# A nanobody against CheD, swap by swap

The surface covered by this nanobody combined a beta strand, the loop following it and one face of a nearby helix. It belonged to a probable chemoreceptor glutamine deamidase, CheD, from Campylobacterales.

Target sequence: MKQKIIYSEQFYVTADPHEEIVTVLGSCVAVCLWDTKNKICGMNHYLLPLWNGNGLQSLKFGNISTEKMIQAMFTAGASKRHTVAKIFGGALININEEFSVGPRNVQIAKDVLQEYKIPIISQDTGGPSGRKVYFSNEDGSAYIKYSKNS

Starting nanobody (VHH, 126 residues): EVQLLESGGGLVQAGDSLRLSCAASGRTSSILAMGWFRQAPGKEREFVAAIFWNTGFTYYADSVKGRFTISRDNAKNTVYLQMNSLKPEDTAIYYCAAAVSLSSQDLNEQEEYNYWGQGTQVTVSS

Here is the predicted structure of the unmutated complex.
């Protein structure tokens, strides 16, 4: 299994069945997309929930990153009917959940996926711990390692 | 492990047409897109055209729109570049490229491509 490591402000799409995409998350979120029919997958990693129209569009924003990854998936030939999503990350970095960016990052992923009618089939979000996520294009499975220091 | 072999280059006169081919071999099932780039003497390599393998969606540099057509034959694992109304400015080494992954939707960036052919010379005389 070949690993592709992605970092914040990146996404990656592959049709290689022997590839898994790996990222490390704190309050950031990764959306994983899997086309169960054509075996195309993607993962992003974004830091902030919503681009509000000010400044440059950037993949650091959840709405921009998730939308561009979805468009890349479909342009590459992923089936709209068979593409499903998983959401990971969004840890609570601050002591007050109301001001934490983690929950807002999770919500923007849900909003964009709903707009594109992509069902969310699992999620592992929130909580006090960071995550290392391994997402496999072999079967669309995800493996999560929690960190103690996040 | 994708190998790319270009063919069809040559010497032609301005106004002529020429068709380039690029045959892919190896792990071709992972190809998501293929493209053509060119490099004239003393210049940087520049984008010409690209095609998404599964959807057939195409993308062209402004300088070649309306004159060049990219197409594919999935059964032969081959992409073509039909070049019409050739100009001396089209003189370059033409490179075929394959992307097996995407980190953007813009196939005009050479960094999006994982595998490259050796190139084929196209020379257009005035």
């Amino acid at each position: 299994m070949k690993q592709k490591i992605i970092y914040s402000e990146q996404f990656y799409v592959t049709a290689d069945p022997h590839e898994e995409i790996v990222t490390v998350l704190g309050s950031c979120v990764a959306v994983c997309l899997w086309d169960t029919k054509n075996k195309i997958c993607g993962m992003n990693h974004y830091l902030l929930p919503l681009w509000n129209g000010n400044g440059l569009q950037s993949l650091k924003f959840g709405n921009i990153s998730t939308e561009k990854m979805i468009q890349a998936m479909f342009t590459a030939g992923a089936s709209k009917r068979h593409t499903v999503a998983k959401i990971f990350g969004g840890a609570l970095i601050n002591i007050n959940e109301e001001f934490s960016v983690g929950p807002r990052n999770v919500q923007i992923a849900k909003d964009v996926l709903q707009e594109y009618k992509i069902p969310i089939i699992s999620q592992d979000t929130g909580g006090p711990s960071g995550r290392k996520v391994y997402f496999s294009n072999e079967d669309g499975s995800a493996y999560i390692k929690y960190s103690k220091n996040s | 492990e994708v190998q790319l072999l270009e063919s069809g280059g040559g010497l032609v006169q301005a106004g002529d047409s020429l068709r380039l081919s690029c045959a892919a071999s190896g792990r071709t099932s992972s190809i998501l897109a293929m493209g053509w780039f060119r490099q004239a003497p003393g210049k940087e390599r520049e984008f010409v055209a690209a095609i998404f393998w599964n959807t057939g969606f195409t993308y062209y540099a402004d300088s070649v729109k309306g004159r060049f057509t990219i197409s594919r034959d999935n059964a032969k694992n081959t992409v073509y570049l039909q070049m019409n109304s050739l100009k001396p400015e089209d003189t370059a080494i033409y490179y075929c490229a394959a992307a097996v992954s995407l980190s953007s939707q813009d196939l005009n960036e050479q960094e999006e491509y994982n595998y490259w052919g050796q190139g084929t010379q196209v020379t257009v005389s005035s």

Numbering runs sequentially along each chain and follows no antibody scheme. All structures and changes in binding described here were computed, not measured.

On the target, the strand ran from F11 to T14, the loop from A15 to H18, and the helix presented A72, T75 and A76. In the starting model, the binder's CDR1 met the loop, CDR2 sat against the end of the helix, and CDR3 reached both strand and helix. A script chose the swaps, and each candidate was built from and compared with the baseline, the best design up to that point.

## 1. T55->N

Scoring T55->N suggested much poorer binding to the target. The binder's T55, in CDR2, had rested against target T75 and hydrogen-bonded to its backbone. With asparagine, no reliable bound arrangement emerged. Asparagine can also form hydrogen bonds, but it lacks threonine's methyl group and branched shape, so the site may have needed that particular geometry. The baseline kept T55.

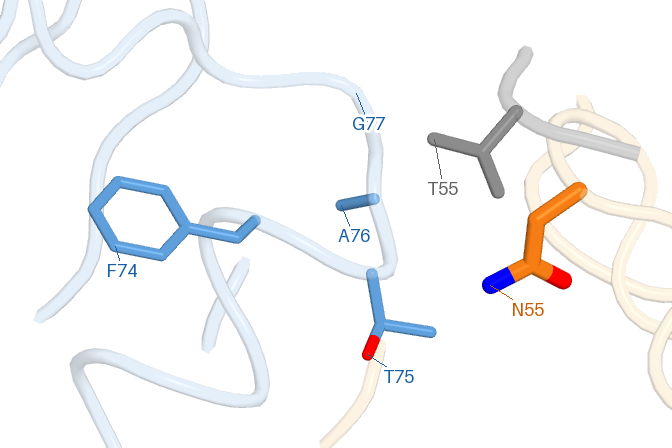
T55->N beside target F74, T75, A76 and G77, with the old side chain in gray, the new one in orange and target residues in blue. Here and below, any dashes link polar atoms that lie close in one sampled model; a bond that most other predictions lack is treated as absent in the text.

## 2. F52->K

Predicted binding after F52->K was far worse than that of the baseline. The ring of binder F52, also in CDR2, had lain against target T75, whereas the lysine variant could not be placed with confidence. A flexible, charged chain was probably a poor substitute for a broad ring on this uncharged part of the helix. The swap was dropped.

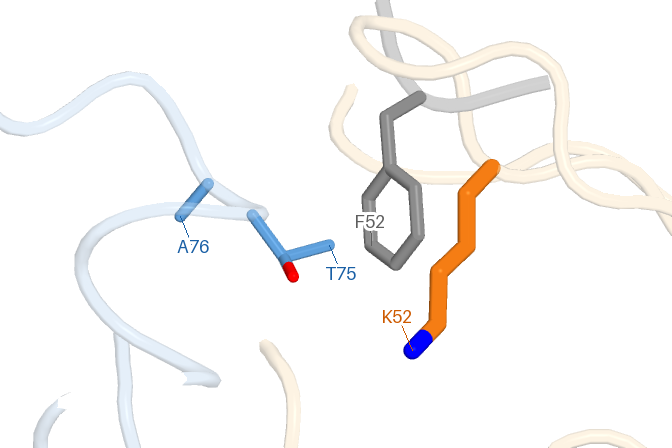
F52->K next to target T75 and A76.

## 3. L32->F + V100->L

Applied to this binder, L32->F + V100->L was predicted to be detrimental. In CDR1, L32 had leaned on target A15, while the phenylalanine met V13 and A76 instead. In CDR3, position 100 only grazed target T14 and A15, and as leucine brushed D16 too. Binder F52 gained contact with target A76.

The extra bulk may have shifted the fit, though neither swap could be blamed individually. Neither was kept.

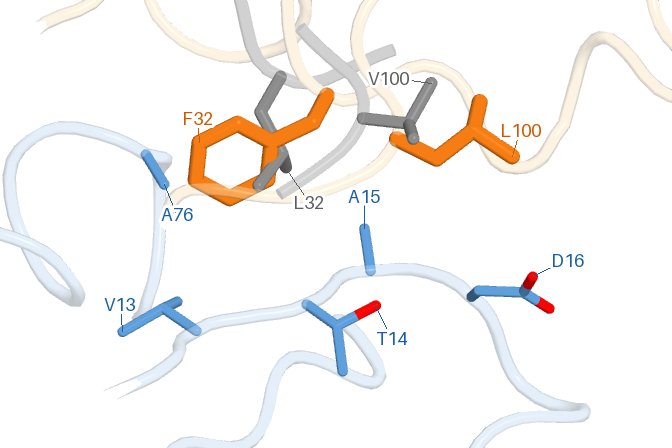
L32->F + V100->L among target V13, T14, A15, D16 and A76.

## 4. N54->S + S103->Y

Scoring N54->S + S103->Y pointed to poorer binding. The binder's N54, in CDR2, had hydrogen-bonded to the backbone of target A76, but the shorter serine merely skimmed A76 and G77. In CDR3, S103 had scarcely reached target F11, while tyrosine settled against Y12. The lost bond may have outweighed the new packing, although the swaps were not tested separately. The baseline stood.

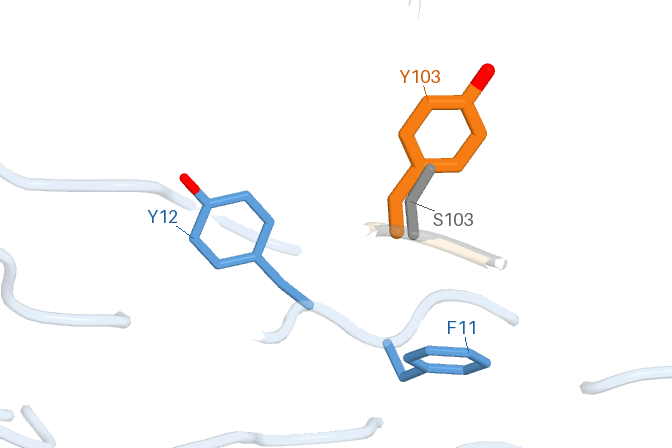
S103->Y alongside target F11 and Y12.

## 5. F52->T

After F52->T, modelled binding was worse than the baseline's. Threonine preserved the contact with target T75, while binder L32 gained A76 and binder L102 gained both T75 and A76. These additions did not explain the decline. One inference is that a small side chain covered the helix less well than a ring, and its neighbors could not compensate. F52 stayed.

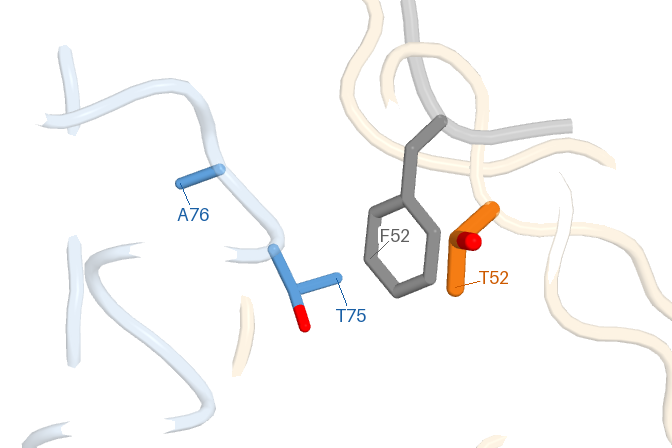
F52->T with target T75 and A76.

## 6. L102->F

L102->F was predicted to benefit binding. The binder's L102, in CDR3, had made a backbone-to-backbone hydrogen bond with target V13. Phenylalanine kept it and added packing against V13, A72 and A76, spanning strand and helix. Small nonpolar residues like these plausibly left room for a ring while giving it a hydrophobic surface to cover.

Elsewhere, binder S30 gained a hydrogen bond to the backbone of target A15, binder L32 reached target I40, and binder F52 reached target A76. This candidate became the baseline.

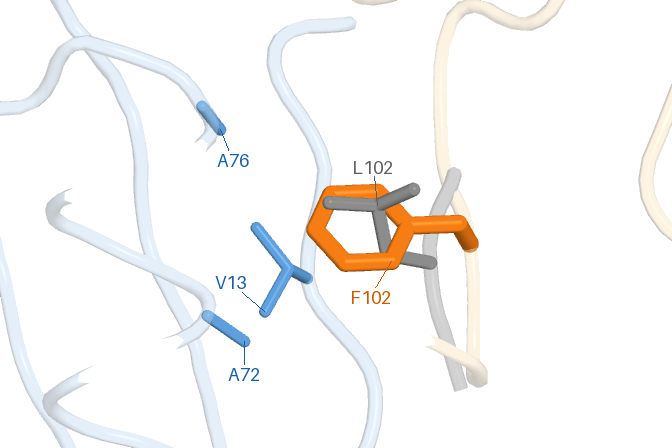
L102->F with target V13, A72 and A76.

## 7. R27->K

Scoring R27->K suggested essentially unchanged binding. The binder's R27, in CDR1, had formed a salt bridge with target D16. Lysine retained the positive charge but held no lasting contact with the target. The bridge therefore seemed to contribute little, as often happens when charges are exposed to water. The baseline kept R27.

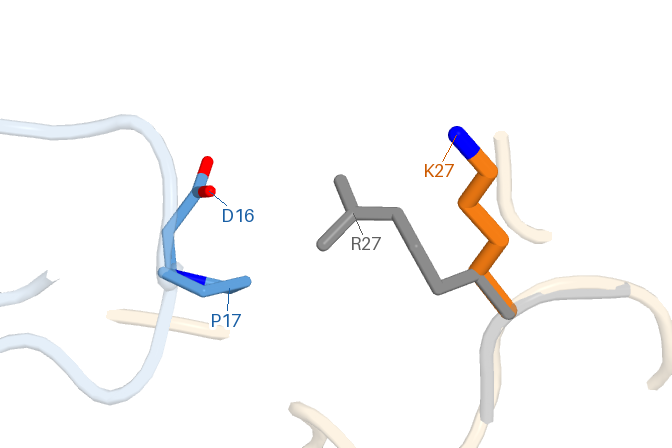
R27->K near target D16 and P17.

## 8. F52->R

Computed binding after F52->R fell far below that of the baseline. Binder F52 had been covering target T75 and A76, and with arginine the complex had no dependable arrangement. Arginine is large and has a flat end group, so size alone was apparently insufficient. As with lysine, a charge probably suited this patch badly. The swap was discarded.

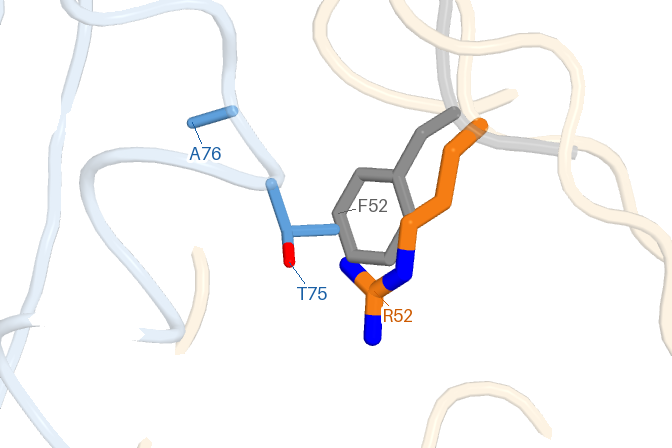
F52->R beside target T75 and A76.

## 9. F52->P + S103->T

Applied to the baseline, F52->P + S103->T was predicted to be strongly detrimental. Proline held on to target T75 but lost A76. Threonine lay against target Y12, where serine had only brushed F11 and Y12.

Binder S30 lost its bond to target A15, and binder L32 traded target T14 and I40 for A76. Binder F102 gained target T75, while binder R27 came near the like-charged K2 of the target. This candidate alone could not show which swap caused the rearrangement, and neither was carried forward.

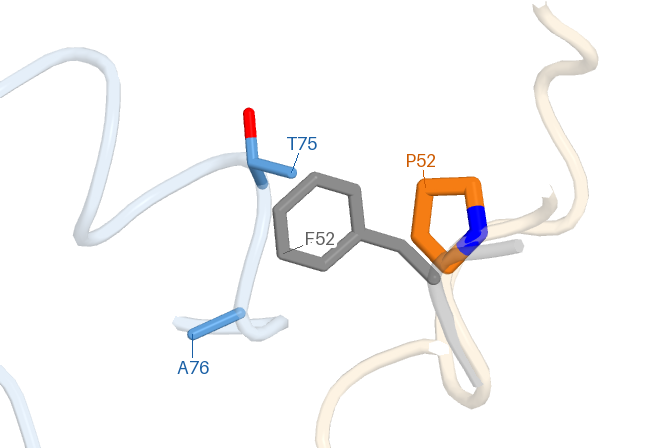
F52->P against target T75 and A76.

## 10. F52->P

Scoring F52->P alone suggested much poorer binding. Position 52 again kept only target T75, and binder S30 and L32 lost the same contacts as before. New contacts from binder L32, F102 and Q105 to target A76, T75 and K68, respectively, did not compensate.

Proline was thus sufficient for a large predicted loss. It removes both the aromatic ring and a backbone hydrogen-bond donor, and may have distorted CDR2. The baseline was unchanged.

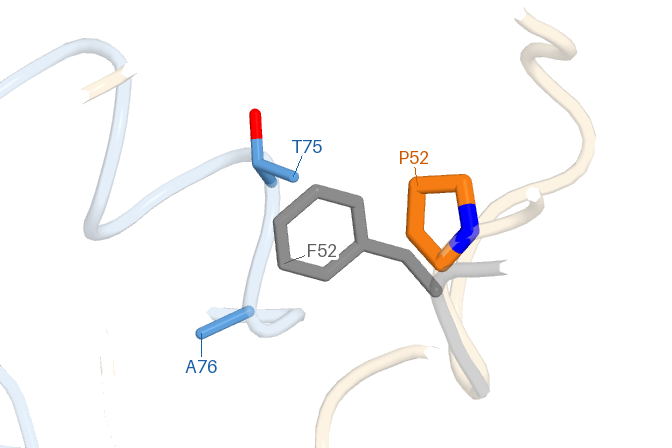
The single swap F52->P with target T75 and A76.

## 11. L32->D

Binding after L32->D was expected to be far worse than the baseline's. Binder L32 had nestled among target T14, A15 and I40, but the aspartate variant yielded no trustworthy placement. Burying a carboxylate in these largely nonpolar surroundings would strip away its water with little in return, a likely reason for the result. L32 was retained.

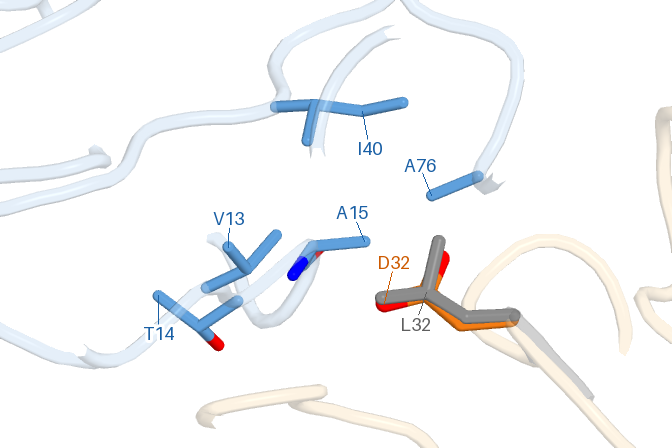
L32->D, with the variant laid onto the earlier design's pose, near target V13, T14, A15, I40 and A76.

## 12. F52->W + S103->T

Together, F52->W + S103->T were predicted to be beneficial. Tryptophan covered target T75 and A76, as phenylalanine had, but with a broader ring system. Threonine turned serine's glancing contact with target F11 and Y12 into packing against Y12. Binder L32 lost contact with target T14.

Both swaps added nonpolar surface, which may have tightened the fit, but neither was tested alone and the credit could not be divided. Both entered the baseline.

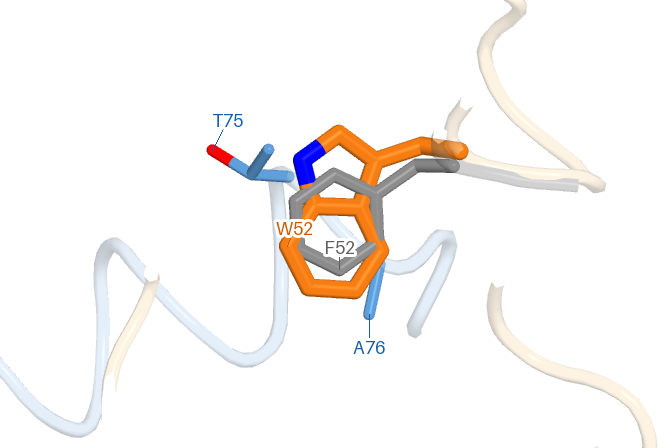
F52->W beside target T75 and A76.

## 13. L32->S + T103->S

Scoring L32->S + T103->S indicated much poorer binding. Binder L32 had lain against target A15 and I40, whereas serine only grazed A15. Position 103 exchanged packing against target Y12 for a hydrogen bond to the F11 backbone. Binder S30 and N54 lost their bonds to the target backbone, while binder Q105 gained target Q71.

Losing leucine's hydrophobic bulk was a plausible cause, given the aspartate result, but the reversal at 103 could have contributed. Both swaps were dropped.

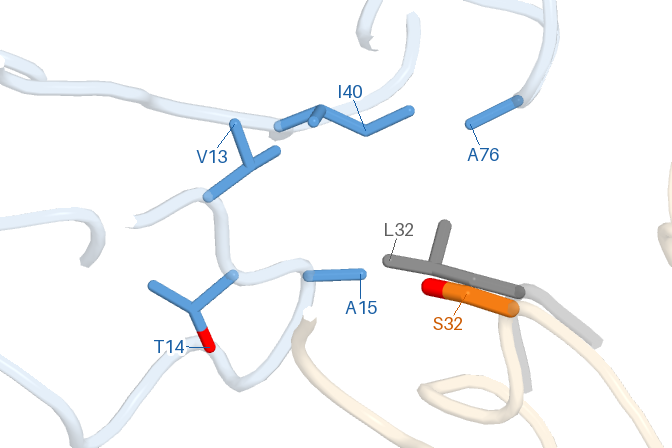
L32->S among target V13, T14, A15, I40 and A76.

## 14. Q105->T

Predicted binding after Q105->T was better than that of the baseline. The binder's Q105, in CDR3, had touched target A72 and hydrogen-bonded to T75. Threonine kept only the A72 contact, so the contacts did not account for the gain. Perhaps a compact side chain gave up less freedom on binding than a long glutamine. This candidate became the baseline.

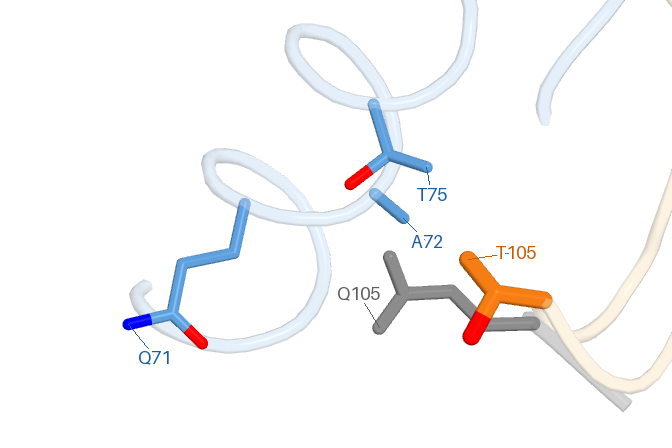
Q105->T near target Q71, A72 and T75.

## 15. L32->Q

Applied to this binder, L32->Q was predicted to be highly detrimental. Glutamine kept leucine's contact with target A15 but lost I40, while binder F102 gained target M73. Glutamine is uncharged and close to leucine in size, so this single swap suggested that the site needed hydrophobic character as well as a suitable shape. The baseline kept L32.

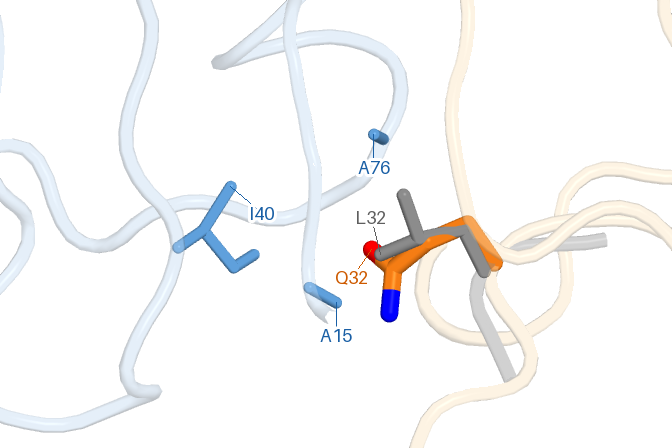
L32->Q with target A15, I40 and A76.

## 16. F57->W

Scoring F57->W suggested binding on par with the baseline. Binder F57, in CDR2, had rested against target T75, while tryptophan made no persistent target contact. Losing that contact at little apparent cost implied a peripheral role for this position. The swap was not adopted.

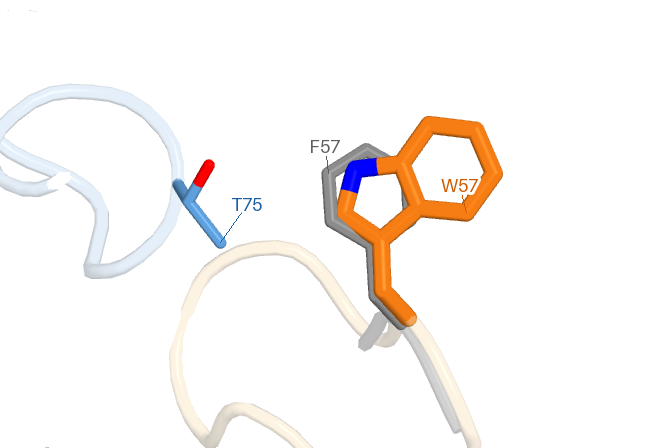
F57->W near target T75.

## What this target wants from a binder

The best design overall was candidate 14, carrying F52->W + L102->F + S103->T + Q105->T. Its modelled interface was confident, and its predicted binding was far better than that of the starting nanobody.

Final sequence: EVQLLESGGGLVQAGDSLRLSCAASGRTSSILAMGWFRQAPGKEREFVAAIWWNTGFTYYADSVKGRFTISRDNAKNTVYLQMNSLKPEDTAIYYCAAAVSFTSTDLNEQEEYNYWGQGTQVTVSS

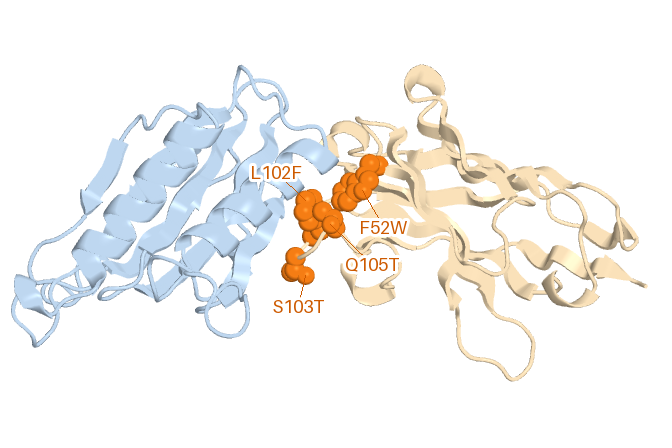
The whole final complex, with the target in pale blue, the binder in pale orange and side chains that differ from the start as orange spheres.

The predictions favored hydrophobic side chains at three binder positions: an aromatic at 52 over target T75 and A76, phenylalanine at 102 across target V13, A72 and A76, and leucine at 32 against target A15 and I40. Around them, they favored threonine at 55 and 105, beside target T75 and A72 respectively. Threonine at 103, against target Y12, was supported only in combination with W52.

Hydrogen bonds to the target backbone framed this core in the final model, linking binder S30 and V100 to A15, F102 to V13, and T55 to T75. Binder S101 also hydrogen-bonded to target Y12. Positions 27 and 57 tolerated the conservative swaps tried.

The predictions argued against charge, proline or a small side chain at 52, polar or charged residues at 32, and asparagine at 55. Extra bulk at 32 and 100 together was also disfavored, as was serine at 54 paired with tyrosine at 103.